# Mutating a nanobody against a MoaD/ThiS family protein

The target is a MoaD/ThiS family protein from Bacillaceae: MSVQITFSGSLVNQSTPEVWNVLEEEFESVILLLKKEKPSLYKKIIDSNGNFRSFVGVYLNGTQLEGHFKDIKLRQNDEVLFIGSVAGG

The starting binder is a nanobody, numbered sequentially along its chain: QVQLVESGGGLVQAGGSLRLSCAASGFTGEVFLLRWYRQAPGKEREWVAAINAITGSTYYADSVKGRFTISRDNAKNTVYLQMNSLKPEDTAVYYCNVLALDEYGRLQDYWGQGTQVTVSA

Folding the sequences together gives this model.
């Protein structure tokens, strides 16, 4: 099972987005993988209370996730999109 | 400024086809998702289809899979919704939506004004 994770360029400080392909079956496992592999990026996405930061948009197959990701299951070819927004809007 | 203009709606008999277009312009920031939504009378707006602007992947609501096809023309900044095998329950106002950063880098949902699709029995 393969899931594609995309981080917007603004979120990773690059001119182009960063894309991962991972073998996770649960959204929460993606978050744990992020925490393990890219802790500084994890901190940009997840606040100290374990919620998505307000300046980060998170989408599964084009549908926004509201920060309750414990029970979300992932399927073959699902795509997760993390988008960084500039604060002060 | 950002503008989304839908066209292609109309009246069609059940079993027929329509192709909706959404001309998009004025984006200054990165574009992430190109989507179609619809809203039937007395119901909440519902998602229909999407294209991931980065990967090109397409996604569909279960109610339209196999009948509707979303596509884009990058050169024209135009999104299409080909609707085949139309049913009366597809009757709705169809809205184009684009998820993108604005000129200040803030994430915004941009919406068109909508185009009416009416499917008669």
């Amino acid at each position: 099972m393969s899931v594609q994770i995309t981080f917007s360029g603004s979120l990773v400080n690059q001119s182009t987005p960063e894309v991962w392909n991972v073998l996770e079956e649960e959204f929460e496992s993606v978050i744990l993988l992020l925490k393990k592999e890219k802790p500084s990026l994890y901190k940009k996405i997840i606040d100290s209370n374990g919620n998505f930061r307000s300046f980060v948009g998170v989408y599964l197959n084009g549908t926004q996730l509201e920060g309750h990701f414990k029970d979300i299951k992932l399927r073959q070819n699902d795509e997760v999109l993390f988008i960084g927004s500039v604060a002060g809007g | 400024q950002v503008q989304l203009v839908e066209s292609g709606g109309g009246l069609v008999q059940a079993g027929g086809s329509l192709r909706l277009s959404c001309a998009a312009s004025g984006f200054t920031g990165e574009v992430f998702l190109l989507r179609w939504y619809r809203q039937a009378p007395g119901k909440e707006r519902e998602w229909v289809a999407a294209i991931n602007a980065i990967t090109g992947s397409t996604y569909y609501a279960d109610s339209v899979k196999g009948r509707f096809t979303i596509s884009r023309d990058n050169a024209k900044n135009t999104v299409y919704l080909q609707m085949n095998s139309l049913k009366p329950e597809d009757t709705a106002v169809y809205y184009c939506n684009v998820l993108a950063l604005d000129e200040y880098g803030r994430l915004q949902d941009y919406w068109g004004q909508g185009t009416q699709v009416t499917v008669s029995a």

All structures here are predicted, and every verdict on binding is computed from them rather than measured.

Step 1. The binder takes two mutations, asparagine 52 to glutamine in CDR2 and leucine 99 to isoleucine in CDR3. Asn52 hydrogen-bonds to the target's Glu79, and Leu99 rests on the target's Tyr59. The predicted effect on affinity is beneficial, so both are carried forward. Gln52 trades the hydrogen bond for packing against the target's Leu81, Ile99 stays on the tyrosine, and the binder's framework Trp47 reaches the target's Thr63. Snugger packing may be the reason, though neither mutation can be credited alone.

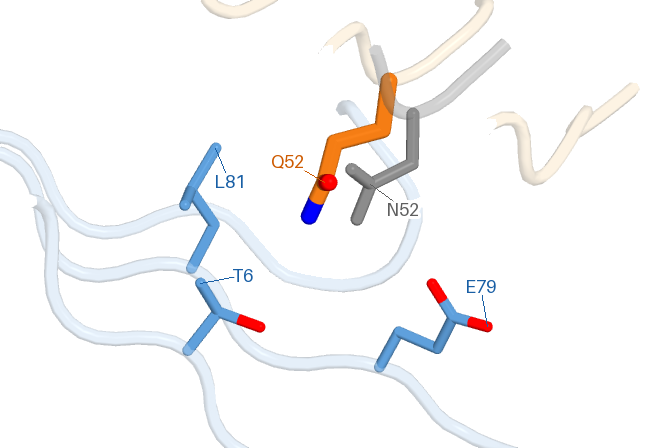
Asparagine 52 to glutamine, with the old side chain in gray, the new one in orange and the target's Thr6, Glu79 and Leu81 in blue. Each close-up shows one of several predicted models, with close polar atoms joined by dashes; the description keeps to bonds found in a majority of the models.

Step 2. In CDR3, the mutations are arginine 106 to aspartate and leucine 107 to tryptophan. Arg106 grazes the target's Ser85, while Leu107 packs against Ile83 and hydrogen-bonds to Ser85 through its backbone. Scoring places the pair far below the best design so far. Asp106 bonds to Ser85 and Trp107 spreads across the target's Phe55, Val56, Gly57, Ile83 and Gly84. But the backbone bond goes, as does the bond from the binder's Thr55 to the target's Glu79, suggesting that the bulky ring shifts the binder.

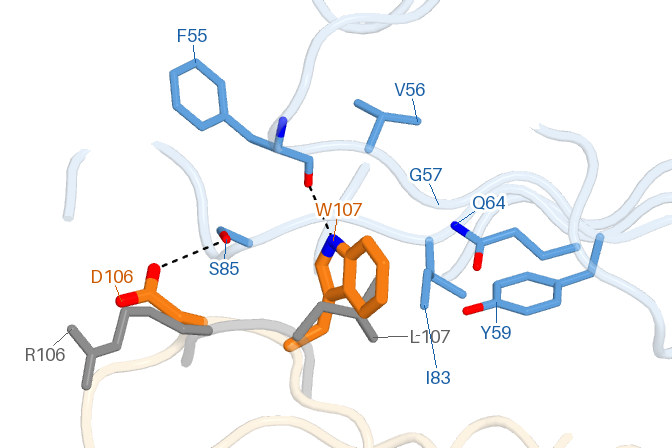
Leucine 107 to tryptophan and arginine 106 to aspartate, with target residues including Phe55, Ile83 and Ser85.

Step 3. Next comes isoleucine 54 to valine, at a CDR2 position that touches the target's Thr6 and Pro17. Predicted binding strength is lower than for the best design so far. Valine keeps Pro17 but loses Thr6, probably because it is a carbon short in this setting.

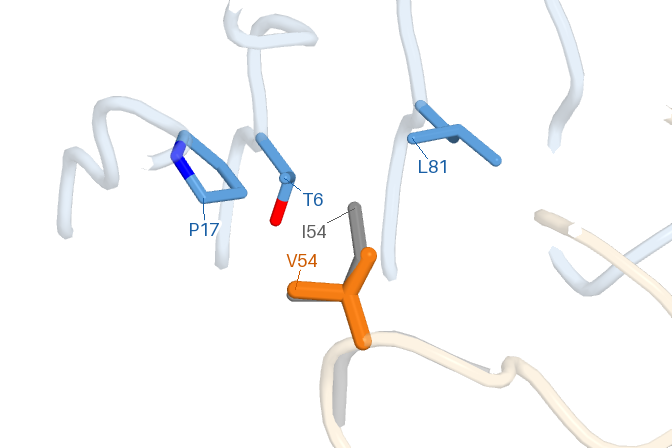
Isoleucine 54 to valine, beside the target's Thr6, Pro17 and Leu81.

Step 4. This step pairs leucine 33 to tyrosine, in CDR1, with isoleucine 99 to valine. Both old residues lie against the target's Tyr59, and Leu33 also meets Gly62 and Leu81. Relative to the best design so far, the modelled interaction is weaker. The new residues keep those partners, but the binder's Trp47 and Gln52 lose their packing, despite gains at its Phe32 and Leu107. A larger residue and a smaller one may together tilt the interface.

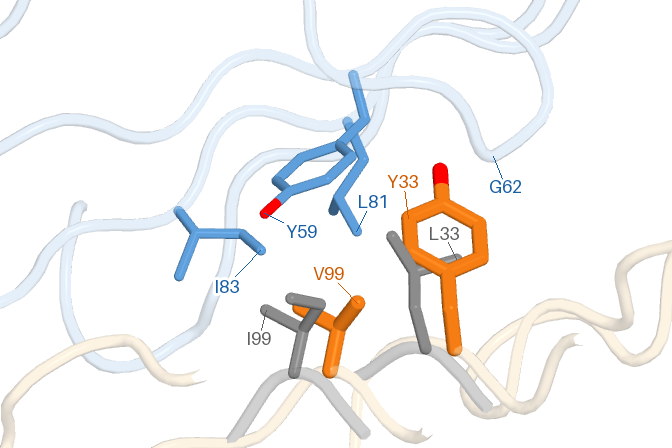
Leucine 33 to tyrosine and isoleucine 99 to valine, with the target's Tyr59, Gly62, Leu81 and Ile83.

Step 5. The binder's own tyrosine 59, in CDR2, goes to phenylalanine. It packs against the target's Asn61, Gly62 and Glu79, and hydrogen-bonds to that glutamate. With this mutation, the target is expected to find the binder a tighter partner, and Phe59 is kept. The ring still covers Asn61 and Glu79, and the binder's Thr55 now packs against Glu79 too. The hydroxyl was plausibly surplus, since the binder's Thr55 and Ser57 already supply the carboxylate with hydrogen bonds.

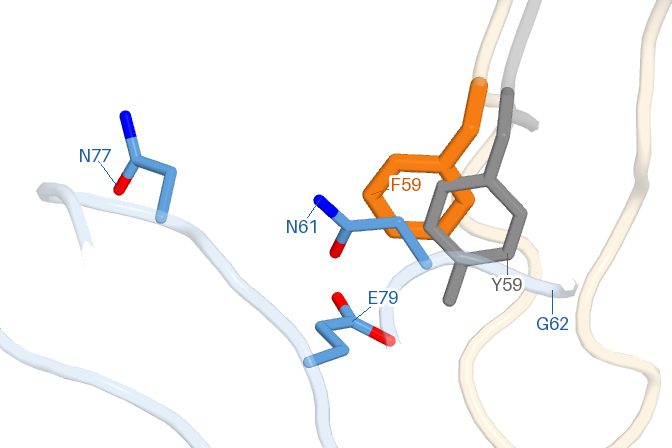
Tyrosine 59 to phenylalanine, near the target's Asn61, Gly62 and Glu79.

Step 6. Isoleucine 54 to valine is tried again, now with Phe59 present. Ile54 still touches the target's Thr6 and Pro17. Predicted affinity is about maintained, and the best design so far stays as it is. This time valine holds both contacts, while the binder's Gln52 bonds to Thr6 and its Phe32 reaches the target's Leu81. The cost of a shorter side chain seems to depend on the rest of the interface.

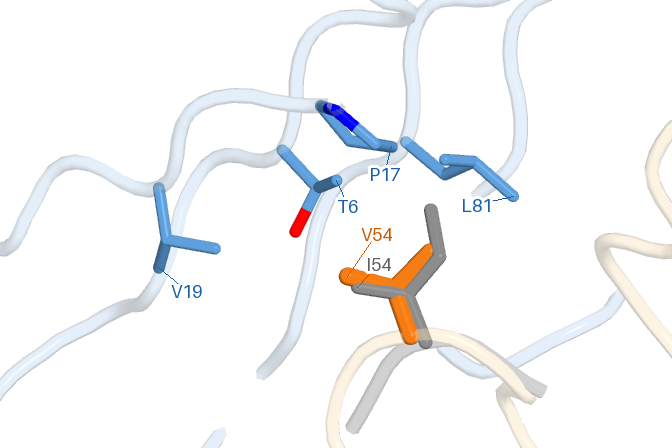
Isoleucine 54 to valine, with the target's Thr6, Pro17, Val19 and Leu81.

Step 7. The mutations are serine 57 to proline and phenylalanine 59 to tyrosine. Ser57 hydrogen-bonds to the target's Glu79, and Phe59 packs on Asn61 and Glu79. The computed effect on affinity is strongly detrimental. Proline cannot donate a hydrogen bond and only brushes Glu79. The binder's Tyr59 and Gln52 bond to the glutamate instead, but its Trp47 and Thr55 lose packing. Proline may distort CDR2, adding to the cost of tyrosine seen earlier.

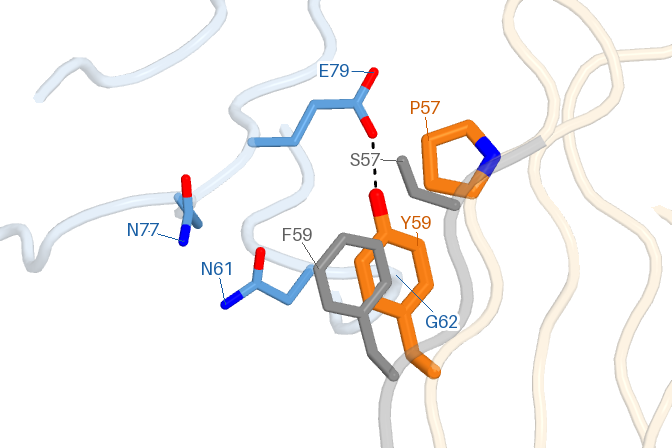
Phenylalanine 59 to tyrosine and serine 57 to proline, around the target's Asn61 and Glu79.

Step 8. Three mutations arrive together: phenylalanine 32 to tyrosine, alanine 53 to valine and isoleucine 54 to valine. Phe32, in CDR1, sits on the target's Ser8 and Ile83, Ala53 has no lasting contact, and Ile54 meets Thr6 and Pro17. Scoring places the trio above the best design so far, and all three are carried forward. Tyr32 adds the target's Leu81, Val54 keeps its partners, and the binder's Gln52 bonds to Thr6. Val53 makes no steady contact either. Much the same contacts appeared with Val54 alone, so they do not explain the gain, which presumably needs Tyr32, Val53 or both.

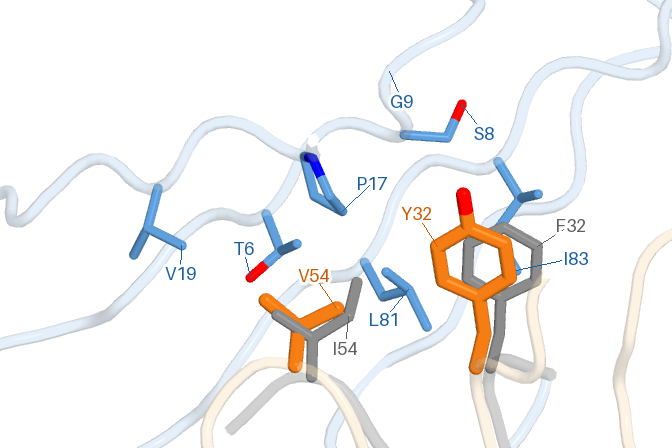
Phenylalanine 32 to tyrosine and isoleucine 54 to valine, with target residues including Thr6, Ser8, Pro17, Leu81 and Ile83.

Step 9. This variant combines leucine 33 to tryptophan, glycine 105 to alanine and leucine 107 to isoleucine. Leu33 touches the target's Tyr59, Gly62 and Leu81, Gly105 pairs backbone to backbone with Val86, and Leu107 holds Ile83 and Ser85. Binding strength in the model is far lower than for the best design so far. Trp33 adds the target's Asn61 and Ala105 adds packing on Val86, but Ile107 lacks the backbone bond to Ser85. Crowding at 33 or an altered CDR3 shape could be responsible.

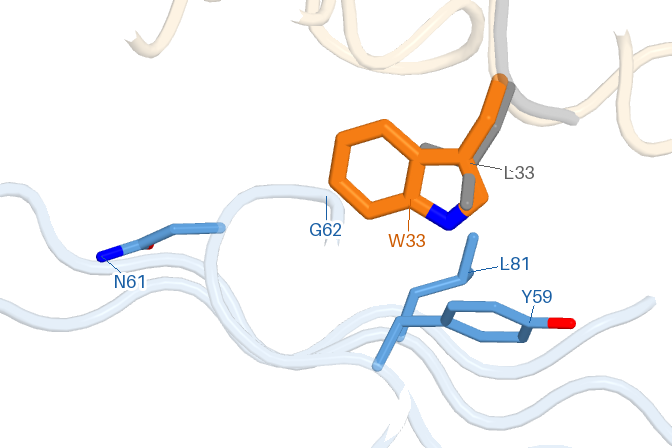
Leucine 33 to tryptophan, beside the target's Tyr59, Asn61, Gly62 and Leu81.

Step 10. Arginine 35 to lysine, in CDR1, comes with phenylalanine 59 to tyrosine. Arg35 hydrogen-bonds to the backbone of the target's Gly62, and Phe59 covers Asn61 and Glu79. The predicted interaction becomes much weaker. Lys35 keeps the bond and the binder's Tyr59 regains its bond to Glu79, but Trp47 leaves the target's Thr63. Lysine may be a poor substitute for arginine's broad, flat tip, although the tyrosine probably shares the blame.

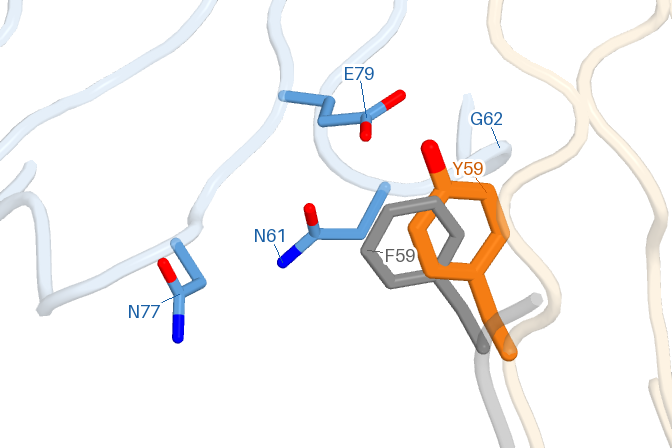
Phenylalanine 59 to tyrosine, with the target's Asn61, Gly62 and Glu79.

Step 11. The mutations are arginine 35 to phenylalanine, phenylalanine 59 to proline and isoleucine 99 to methionine. The old residues engage the target's Gly62, its Asn61 and Glu79, and its Tyr59, respectively. The target is expected to find this binder a far looser partner. The model cannot place it reliably, so there are no new contacts to read. Altering three neighboring anchors at once is likely too much.

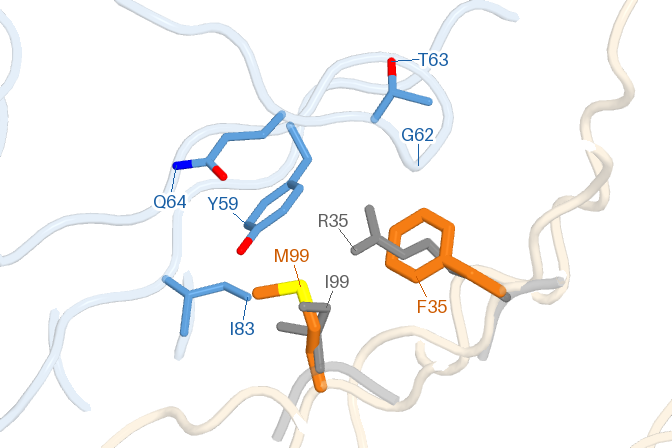
Isoleucine 99 to methionine and arginine 35 to phenylalanine, laid onto the earlier design's pose near the target's Tyr59, Gly62 and Thr63.

Step 12. Tyrosine 32 to threonine is paired with tyrosine 104 to phenylalanine in CDR3. Tyr32 spans the target's Ser8, Leu81 and Ile83, while Tyr104 skims Val86. Predicted affinity decreases sharply. Thr32 reaches only Ile83, Phe104 has no stable contact, and CDR3 loses its backbone bonds to the target's Ser85 and Val86. New hydrogen bonds from the binder's Glu30 to the target's Ser10 apparently cannot make up for these losses.

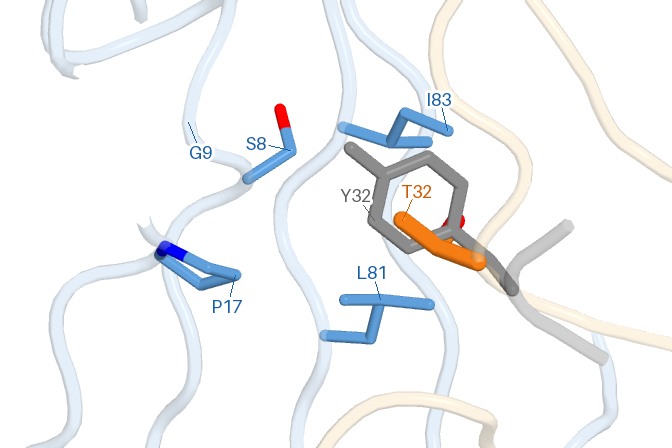
Tyrosine 32 to threonine, with the target's Ser8, Leu81 and Ile83.

Step 13. Here the mutations are tyrosine 32 to phenylalanine, phenylalanine 59 to tyrosine and tyrosine 104 to glycine. Tyr32 lies on the target's Ser8, Leu81 and Ile83, Phe59 on Asn61 and Glu79, and Tyr104 at the fringe by Val86. The modelled effect on affinity is detrimental. Phe32 keeps the same partners, the binder's Tyr59 bonds to Glu79, and Gly104 remains peripheral. The contacts offer little explanation, though the result agrees with step 5's preference for phenylalanine at 59.

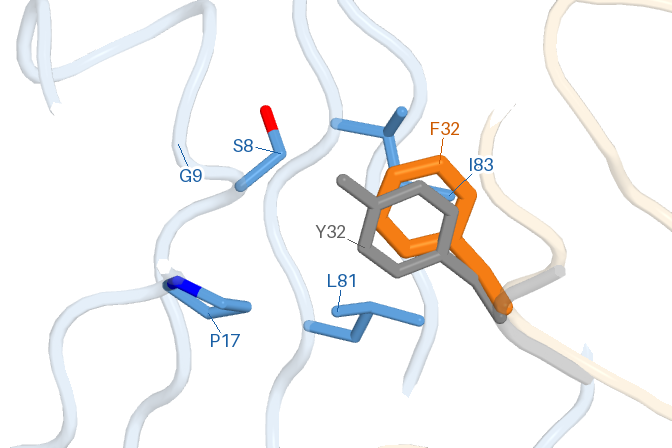
Tyrosine 32 to phenylalanine, beside the target's Ser8, Leu81 and Ile83.

Step 14. Phenylalanine 59 to serine joins arginine 106 to leucine. Phe59 packs against the target's Asn61 and Glu79, and Arg106 lightly touches Ser85 and Val86. Scoring puts this variant far below the best design so far. Ser59 bonds to the backbone of Asn61 and Leu106 finds the target's Ala87, but the binder's Ser59 and Thr55 are both off Glu79. The binder's Lys65 also comes near the target's Arg75, a like charge. Without the ring, this side of the binder may slide out of place.

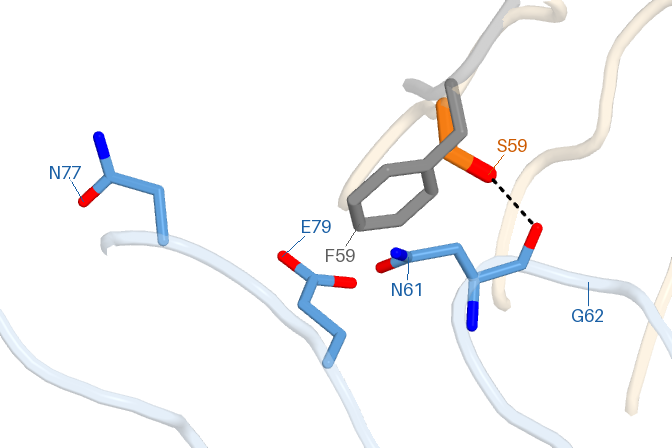
Phenylalanine 59 to serine, near the target's Asn61, Gly62 and Glu79.

Step 15. The mutations are tyrosine 32 to histidine and threonine 55 to isoleucine. Tyr32 covers the target's Ser8, Leu81 and Ile83, and Thr55 both packs against and bonds to Glu79. Predicted binding is far weaker than for the best design so far. His32 retains only Ile83, Ile55 has no hydroxyl to offer Glu79, and the binder's Gln52 and Val54 come away from the target's Thr6. Both the smaller, more polar ring and the lost hydrogen bond could contribute.

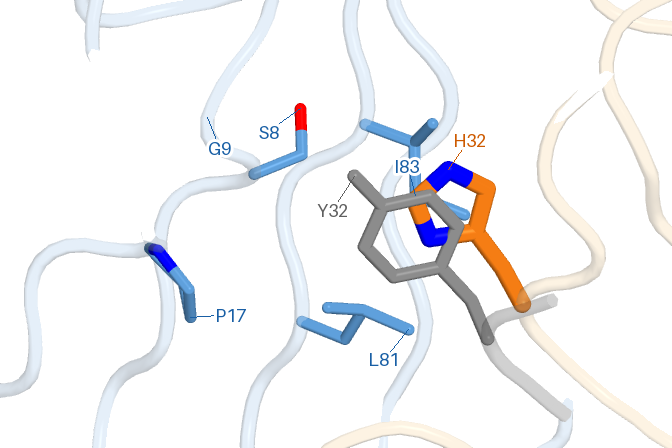
Tyrosine 32 to histidine, with the target's Ser8, Leu81 and Ile83.

Step 16. Serine 57 to histidine comes with isoleucine 99 to tryptophan. Ser57 bonds to the target's Glu79, and Ile99 rests on the target's Tyr59. Relative to the best design so far, the computed interaction is much weaker. No trustworthy binding pose emerges. Both replacements are larger, so crowding is a plausible cause.

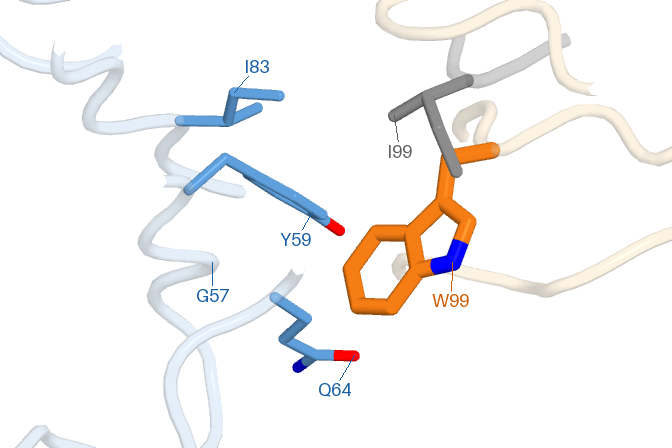
Isoleucine 99 to tryptophan, with the target's Gly57, Tyr59, Gln64 and Ile83.

The best design overall comes from step 8 and carries Tyr32, Gln52, Val53, Val54, Phe59 and Ile99. Its modelled interface is confident, and it is predicted to bind far better than the start: QVQLVESGGGLVQAGGSLRLSCAASGFTGEVYLLRWYRQAPGKEREWVAAIQVVTGSTFYADSVKGRFTISRDNAKNTVYLQMNSLKPEDTAVYYCNVIALDEYGRLQDYWGQGTQVTVSA

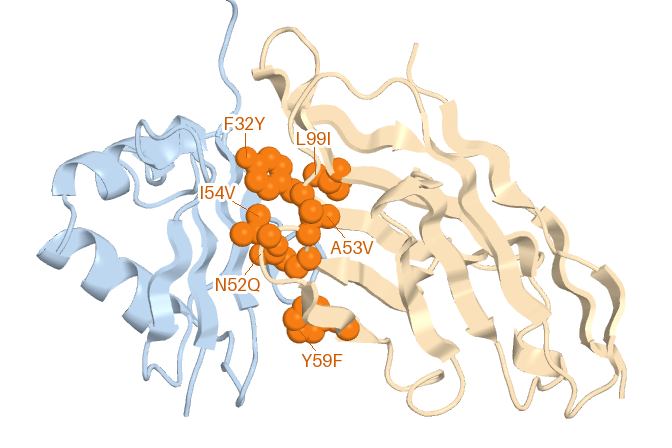
The final complex, with the target in pale blue, the binder in pale orange and the side chains that differ from the start as orange spheres.

The predictions favor a binder that covers the target's Tyr59, Leu81 and Ile83 with a large aromatic ring at position 32 and medium aliphatic side chains at 33, 99 and 107. In CDR2, they favor small hydroxyl residues at 55 and 57 to bond with the target's Glu79, with phenylalanine alongside at 59. Glutamine at 52 and a small branched residue at 54 suit the patch around the target's Thr6. Arginine at 35 holds the target's Gly62, while the backbone at 105 and 107 secures Val86 and Ser85.

The predictions disfavor tyrosine at the binder's position 59, despite its extra hydrogen bond. They also argue against bulky rings at 33, 99 or 107, smaller residues at 32, proline at 57 or 59, and replacing Arg35, although those mutations were only tried in combination. Added contacts seem to be worth little here when they displace the existing anchors.